# Designing a minibinder for a DUF6292 protein

The target was a DUF6292 domain-containing protein from Pseudonocardiaceae.

Target sequence: MSGLIDTDLEFWFQRGLRAYLGEVARALGFGLESCTVDVDVPVSAYLAVDWRLRRFPERDVALLWDEVHGWAVAVEAACGEEMIVLSYLGGEDILPPPREVVRFLAALRAGTREPDRPGSPVLRRAGRHQELLPLLPAR

Starting binder: RRERREFARALLFITIGLRARGALEEDVRRFQRVVREEELPLREAYEFANRILAEEGLEPIPYAP

Backbone model:
């Protein structure tokens, strides 16, 4: 009885994470189809951005998230090459309010925040992503 | 265009998976180079990444389409 009731933390985490990413996507004017989650270690996500940055007019833009480094803006490289991270949101909050992610992307678009390609910030360790469940939206 | 984004996204996740499992950076770069130069389809890219991991004694990346 108890074990059957206790087993679903991974289900609720994935549901909550997809809901959070949906809130971010909606705040940016994108649909849920722009979001993809990779449930691995680390848990990570990709959001397709449908416009390009002035400095990189030939490259598609993506918002990236992972459970260790938080949010980043990246540009897609040539075929087969690694994406180039332009900037990390930073701060201490691994799951910041969607409006903060929107401001981050908008600042890079407007040029008020400069791409600097810093080393990846480490906000937390991988492998315990179910600890994030209390921070995720309930629905 | 959508197809290209989907492929780039998948390569991103494979690269993350290689590093997370402890693959040597030189082998990550070799993976990226081979995928680009040989234009590997996604399934073969996963297979190649997992061969690299096996050679290093590391855990495989699950292929989940």

All structures and outcomes here are computational predictions, not measurements.

## The first helix and the target's strands

The short version for A8G+F13L: worse predicted binding. The binder's Phe13 had rested against target Thr36, Asp38, Ser44, Ala45 and Tyr46, while Ala8 grazed target Glu76. The variant could not be placed confidently. Leucine may cover that patch poorly and glycine may loosen the helix, but their effects were not separated.

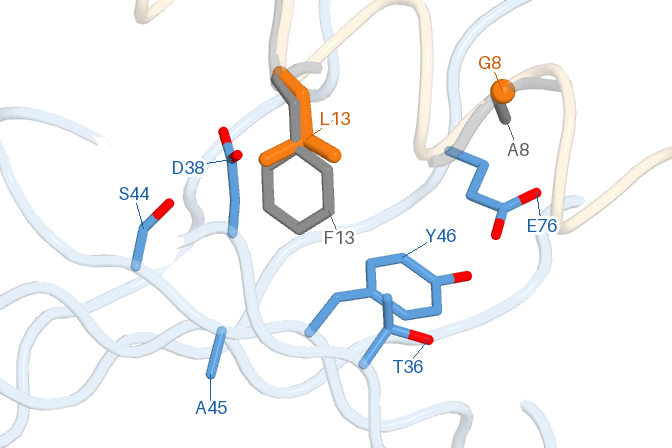
A8G+F13L near target Thr36, Tyr46 and Glu76, with old side chains gray, new ones orange and target residues blue. These views use one predicted model apiece and draw its polar contacts as dashes; the text counts only contacts that most of the models share.

In the R9M+I16R variant, predicted recognition of the target was poorer. Binder Arg9 had hydrogen-bonded to target Thr36 and leaned on Tyr46, and binder Ile16 had met target Pro42. No reliable pose emerged, perhaps because methionine cannot donate that bond, or because arginine put charge at a nonpolar contact.

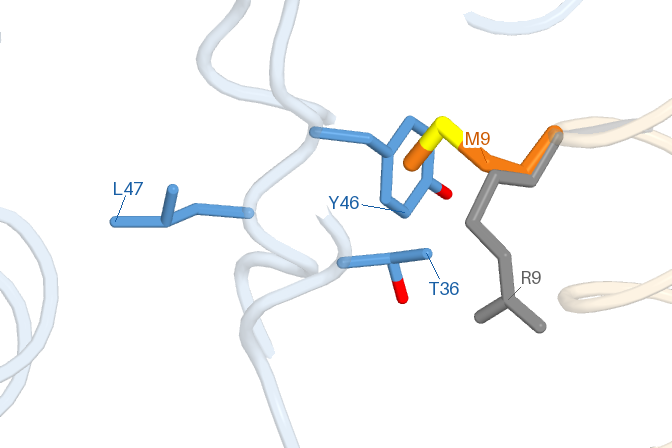
R9M beside target Thr36, Tyr46 and Leu47, overlaid on the earlier pose.

In silico, R5S+A8D was expected to lower affinity. Binder Arg5 had hydrogen-bonded to the target backbone at Val49 and Val61, a reach that serine lacks. Aspartate at position 8 might also repel target Glu76, although the variant's placement was uncertain. The starting design remained the incumbent.

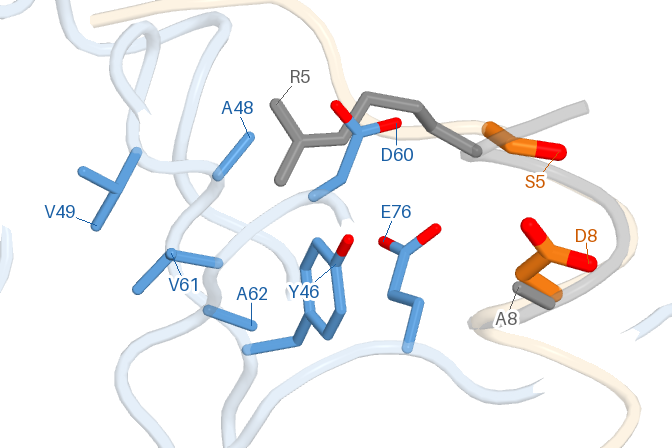
R5S+A8D near target Val49, Val61 and Glu76, overlaid on the earlier pose.

## The central contact and the binder's tail

Against the incumbent, the predicted binding of L12Y+A64R was judged far better. Binder Tyr12 sat against target Leu64 and Met83, as leucine had. In the tail, where Ala64 had lacked a stable partner, Arg64 formed a salt bridge with target Asp38 and a hydrogen bond to the backbone of Val39. The larger ring, the new tail anchor or both could explain the gain. Both edits were carried forward.

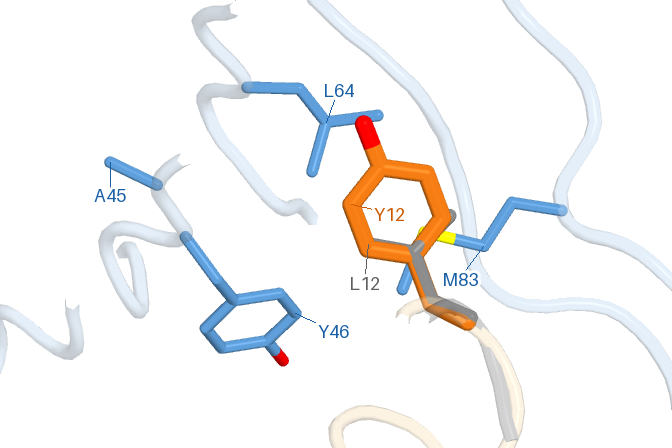
L12Y with target Ala45, Tyr46, Leu64 and Met83.

## Around the target's acidic loop

Introducing A8K+L11H lowered predicted affinity. On the first helix, Lys8 gained a salt bridge to target Glu76, but His11 lost leucine's contact with target Gly80. Binder Arg19 also parted from target Glu82. The new charge pair apparently could not offset the other changes.

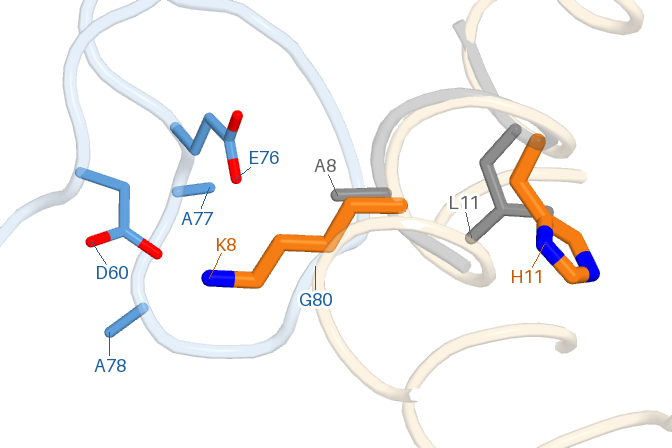
A8K+L11H near target Glu76 and Gly80.

With F13R+T15V, the target was expected to be held more weakly. Binder Arg13 traded the ring's broad packing for a salt bridge to target Asp38, and Val15 lost threonine's faint contact with target Glu82. The binder shifted, taking its Tyr12 off target Met83. Losing the ring was a plausible cause, though the edits came together.

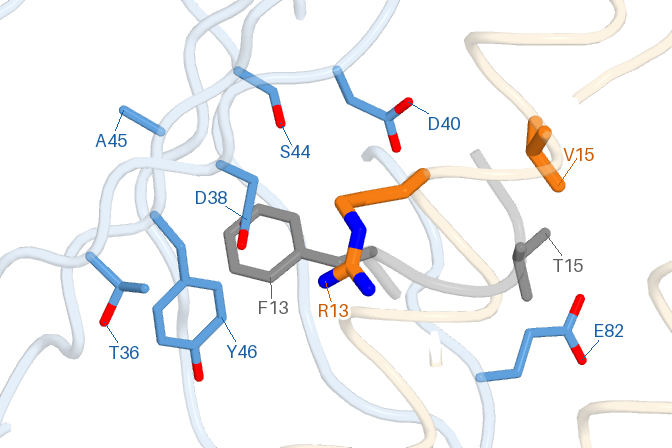
F13R+T15V with target Asp38, Tyr46 and Glu82.

The verdict on Q32R: much worse predicted binding. Gln32, on the binder's second helix, had hydrogen-bonded to target Glu82. Arginine might seem a natural partner for glutamate, yet the variant had no dependable pose, and the contacts did not explain why.

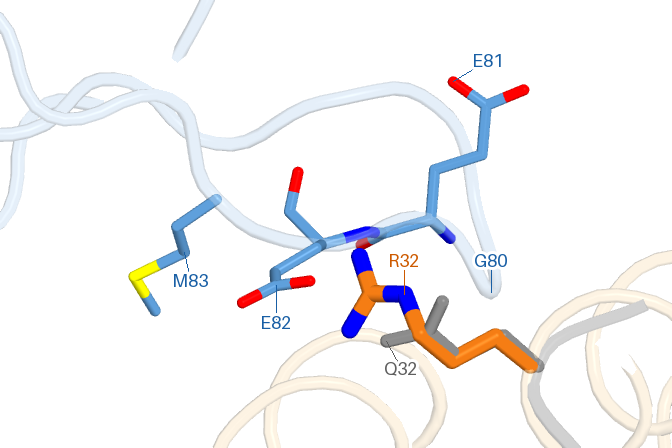
Q32R beside target Glu81 and Glu82, overlaid on the earlier pose.

In the R4V+L11R variant, modelled recognition was far poorer. Binder Arg4 had made no lasting contact, whereas Leu11 had lain against target Gly80. The new complex was too uncertain to read. A long, charged side chain may fit badly against that loop, but an effect from position 4 could not be excluded.

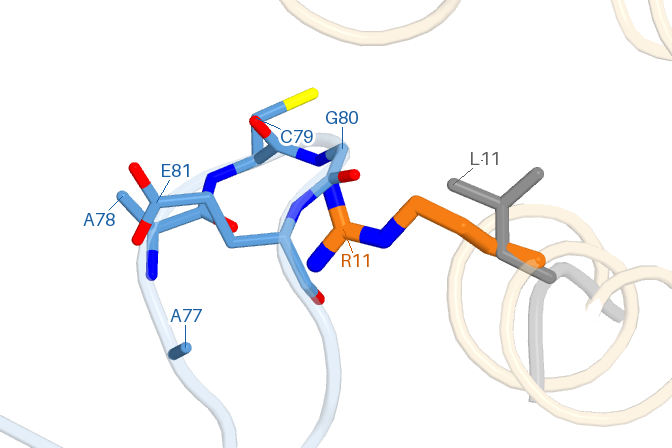
L11R beside target Cys79, Gly80 and Glu81, overlaid on the earlier pose.

In silico, A8N left predicted affinity about the same. Binder Asn8 stayed against target Glu76 and added a hydrogen bond to it. Some packing appeared elsewhere, but binder Arg5 lost its salt bridge to target Asp60. Gains and losses may have cancelled, and the incumbent kept Ala8.

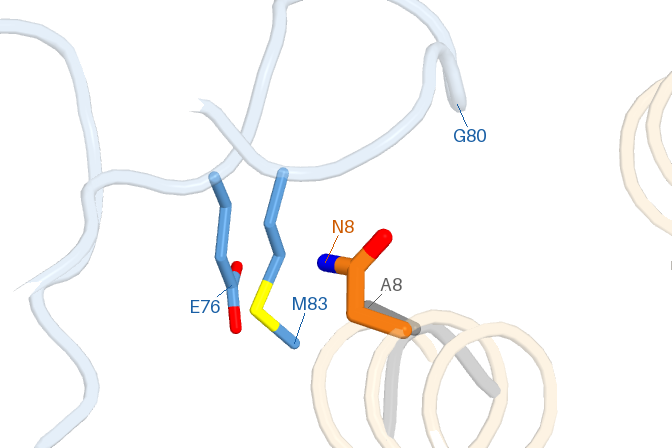
A8N with target Glu76, Gly80 and Met83.

## The far end of the first helix

Compared with the incumbent, I16K+R19V was predicted to bind far worse. Binder Ile16 had touched target Pro42, and binder Arg19 had paired with target Glu82. The variant found no convincing placement. As with I16R, a charge replaced a nonpolar contact, but neither variant isolated that change, and here valine also removed a possible salt bridge.

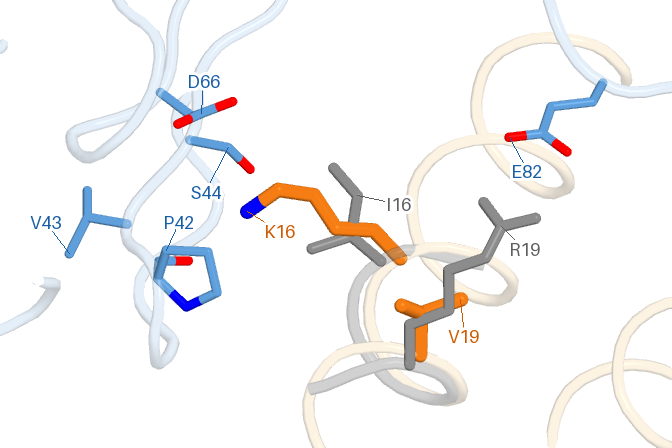
I16K+R19V near target Pro42 and Glu82, overlaid on the earlier pose.

Introducing T15N raised predicted affinity greatly. Binder Thr15 had only brushed target Glu82, whereas Asn15 hydrogen-bonded to the backbone of target Glu81. The binder's Ala8, Leu11 and Tyr12 gained packing against target Gly80, Glu81 and Tyr46, respectively, although its Arg19 lost the bridge to Glu82. Asparagine's amide reaches farther than threonine's hydroxyl, which may have seated the helix better against the loop. This variant became the incumbent.

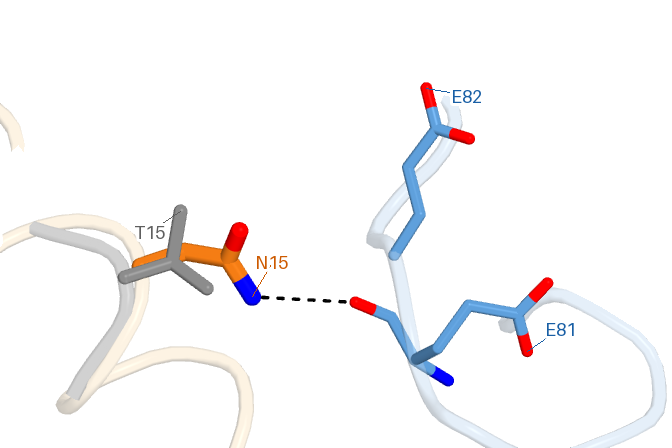
T15N with target Glu81 and Glu82.

## Along the first helix's binding face

With R5V, the target was expected to be held far more weakly. Binder Arg5 had combined packing on target Ala48, a salt bridge to Asp60 and hydrogen bonds to the backbone of Val49 and Val61. Valine's side chain can make none of those polar links, probably explaining why no trustworthy pose remained.

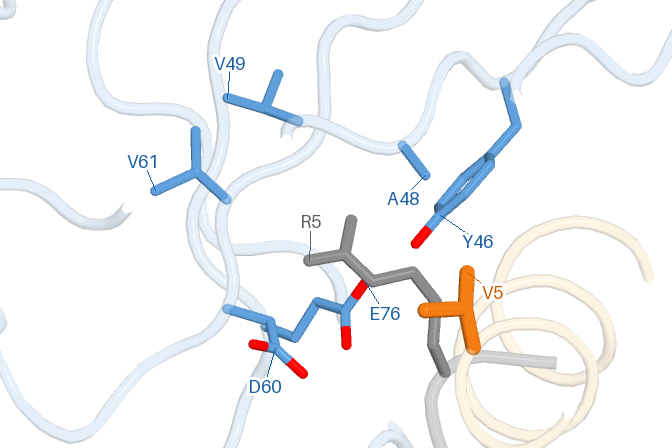
R5V near target Val49, Asp60 and Val61, overlaid on the earlier pose.

The short version for A8R: binding was predicted to be weaker. Binder Arg8 formed a salt bridge with target Glu76, but binder Leu11 came away from target Gly80 and Glu81, and binder Val35 also left Glu81. This echoed the Lys8 variant, suggesting that a long side chain here disturbs neighbouring packing even when its charge is matched.

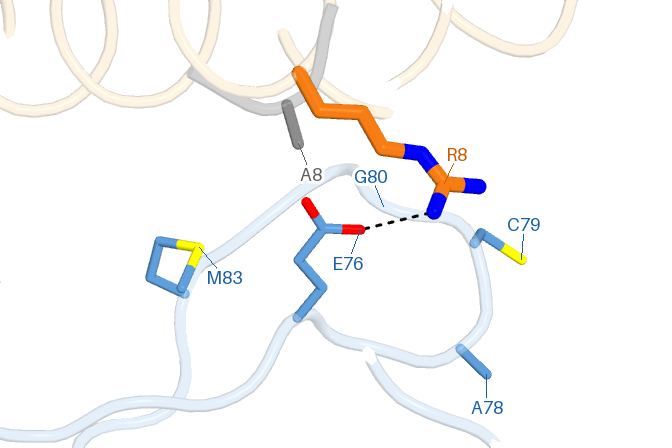
A8R with target Glu76, Gly80 and Met83.

In the F13R variant, computed recognition was far poorer. Binder Arg13 again paired with target Asp38 at the expense of the wider strand patch. The pose moved, and binder Arg9 lost its hydrogen bond to target Thr36. Made alone this time, the edit suggested that a salt bridge could not replace the ring's broad, flat contact.

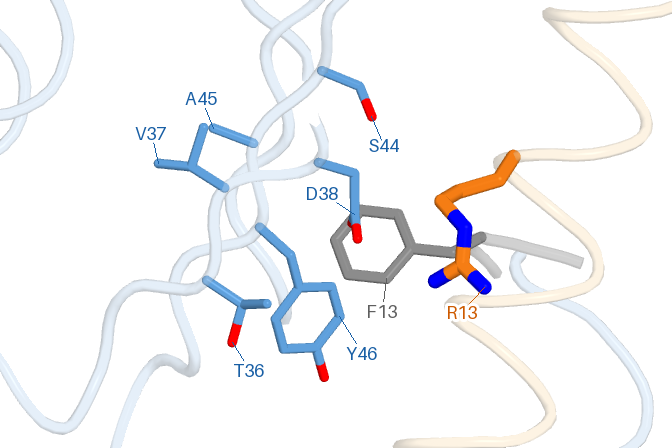
F13R with target Thr36, Asp38 and Tyr46.

Set against the incumbent, F13S+A20E was judged far worse in predicted binding. Serine is probably too small to cover the patch under binder Phe13. Glutamate also brought charge and bulk where binder Ala20 had skimmed target Val41 and Pro42. Either could have contributed, and the variant had no clear binding pose.

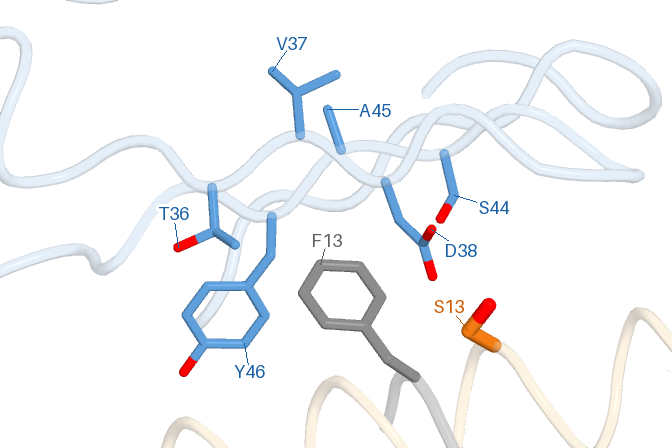
F13S near target Thr36, Asp38 and Tyr46, overlaid on the earlier pose.

Introducing R5E sharply lowered predicted affinity. Binder Glu5 still touched target Ala48 but lost arginine's backbone hydrogen bonds and its salt bridge to target Asp60, which glutamate would probably repel. Farther along the helix, Asn15 lost its bond to target Glu81.

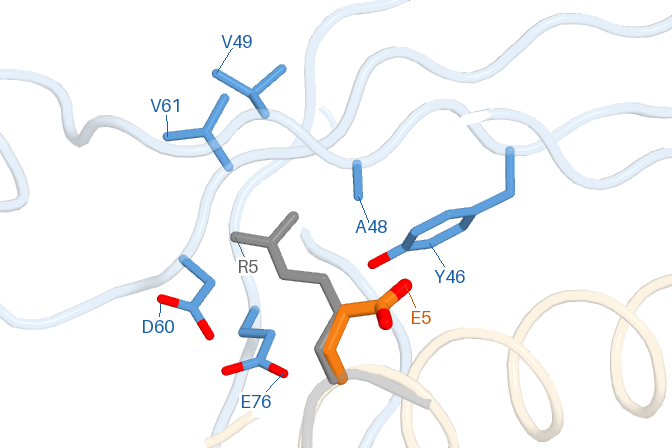
R5E with target Ala48, Val49, Asp60 and Val61.

## The whole interface

The best design carried L12Y+T15N+A64R. It had a confidently modelled interface and was predicted to bind far better than the start.

Final binder: RRERREFARALYFINIGLRARGALEEDVRRFQRVVREEELPLREAYEFANRILAEEGLEPIPYRP

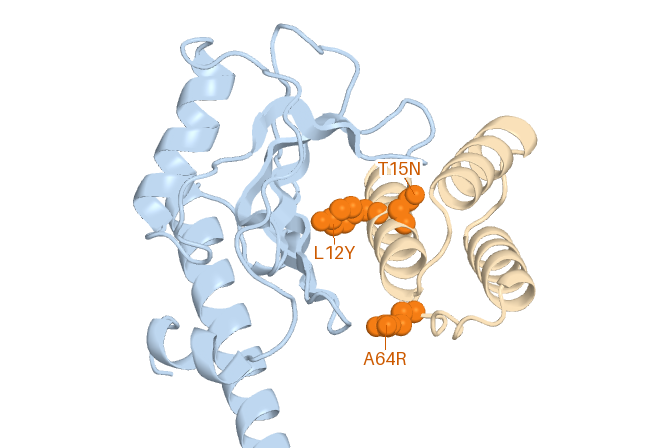
The final complex, with the target pale blue, the binder pale orange and side chains that differ from the start as orange spheres.

The predictions favored a first helix that spans the target's strands and acidic loop. On the binder, that meant arginine at position 5 for target Asp60 and the nearby backbone, phenylalanine at 13 for the strand patch, and asparagine at 15 for the backbone of target Glu81. Binder Tyr12 and Arg64 were favored as a pair, and glutamine was preferred to arginine at 32. Support for keeping the binder's hydrogen-bonding Arg9 and nonpolar Leu11 and Ile16 came only from paired edits.

At binder position 8, the predictions favored a compact side chain, alanine or asparagine. They argued against removing or reversing the charge at 5, giving up the ring at 13, and adding arginine at 8, 13 or 32 simply because an acidic target residue lay nearby.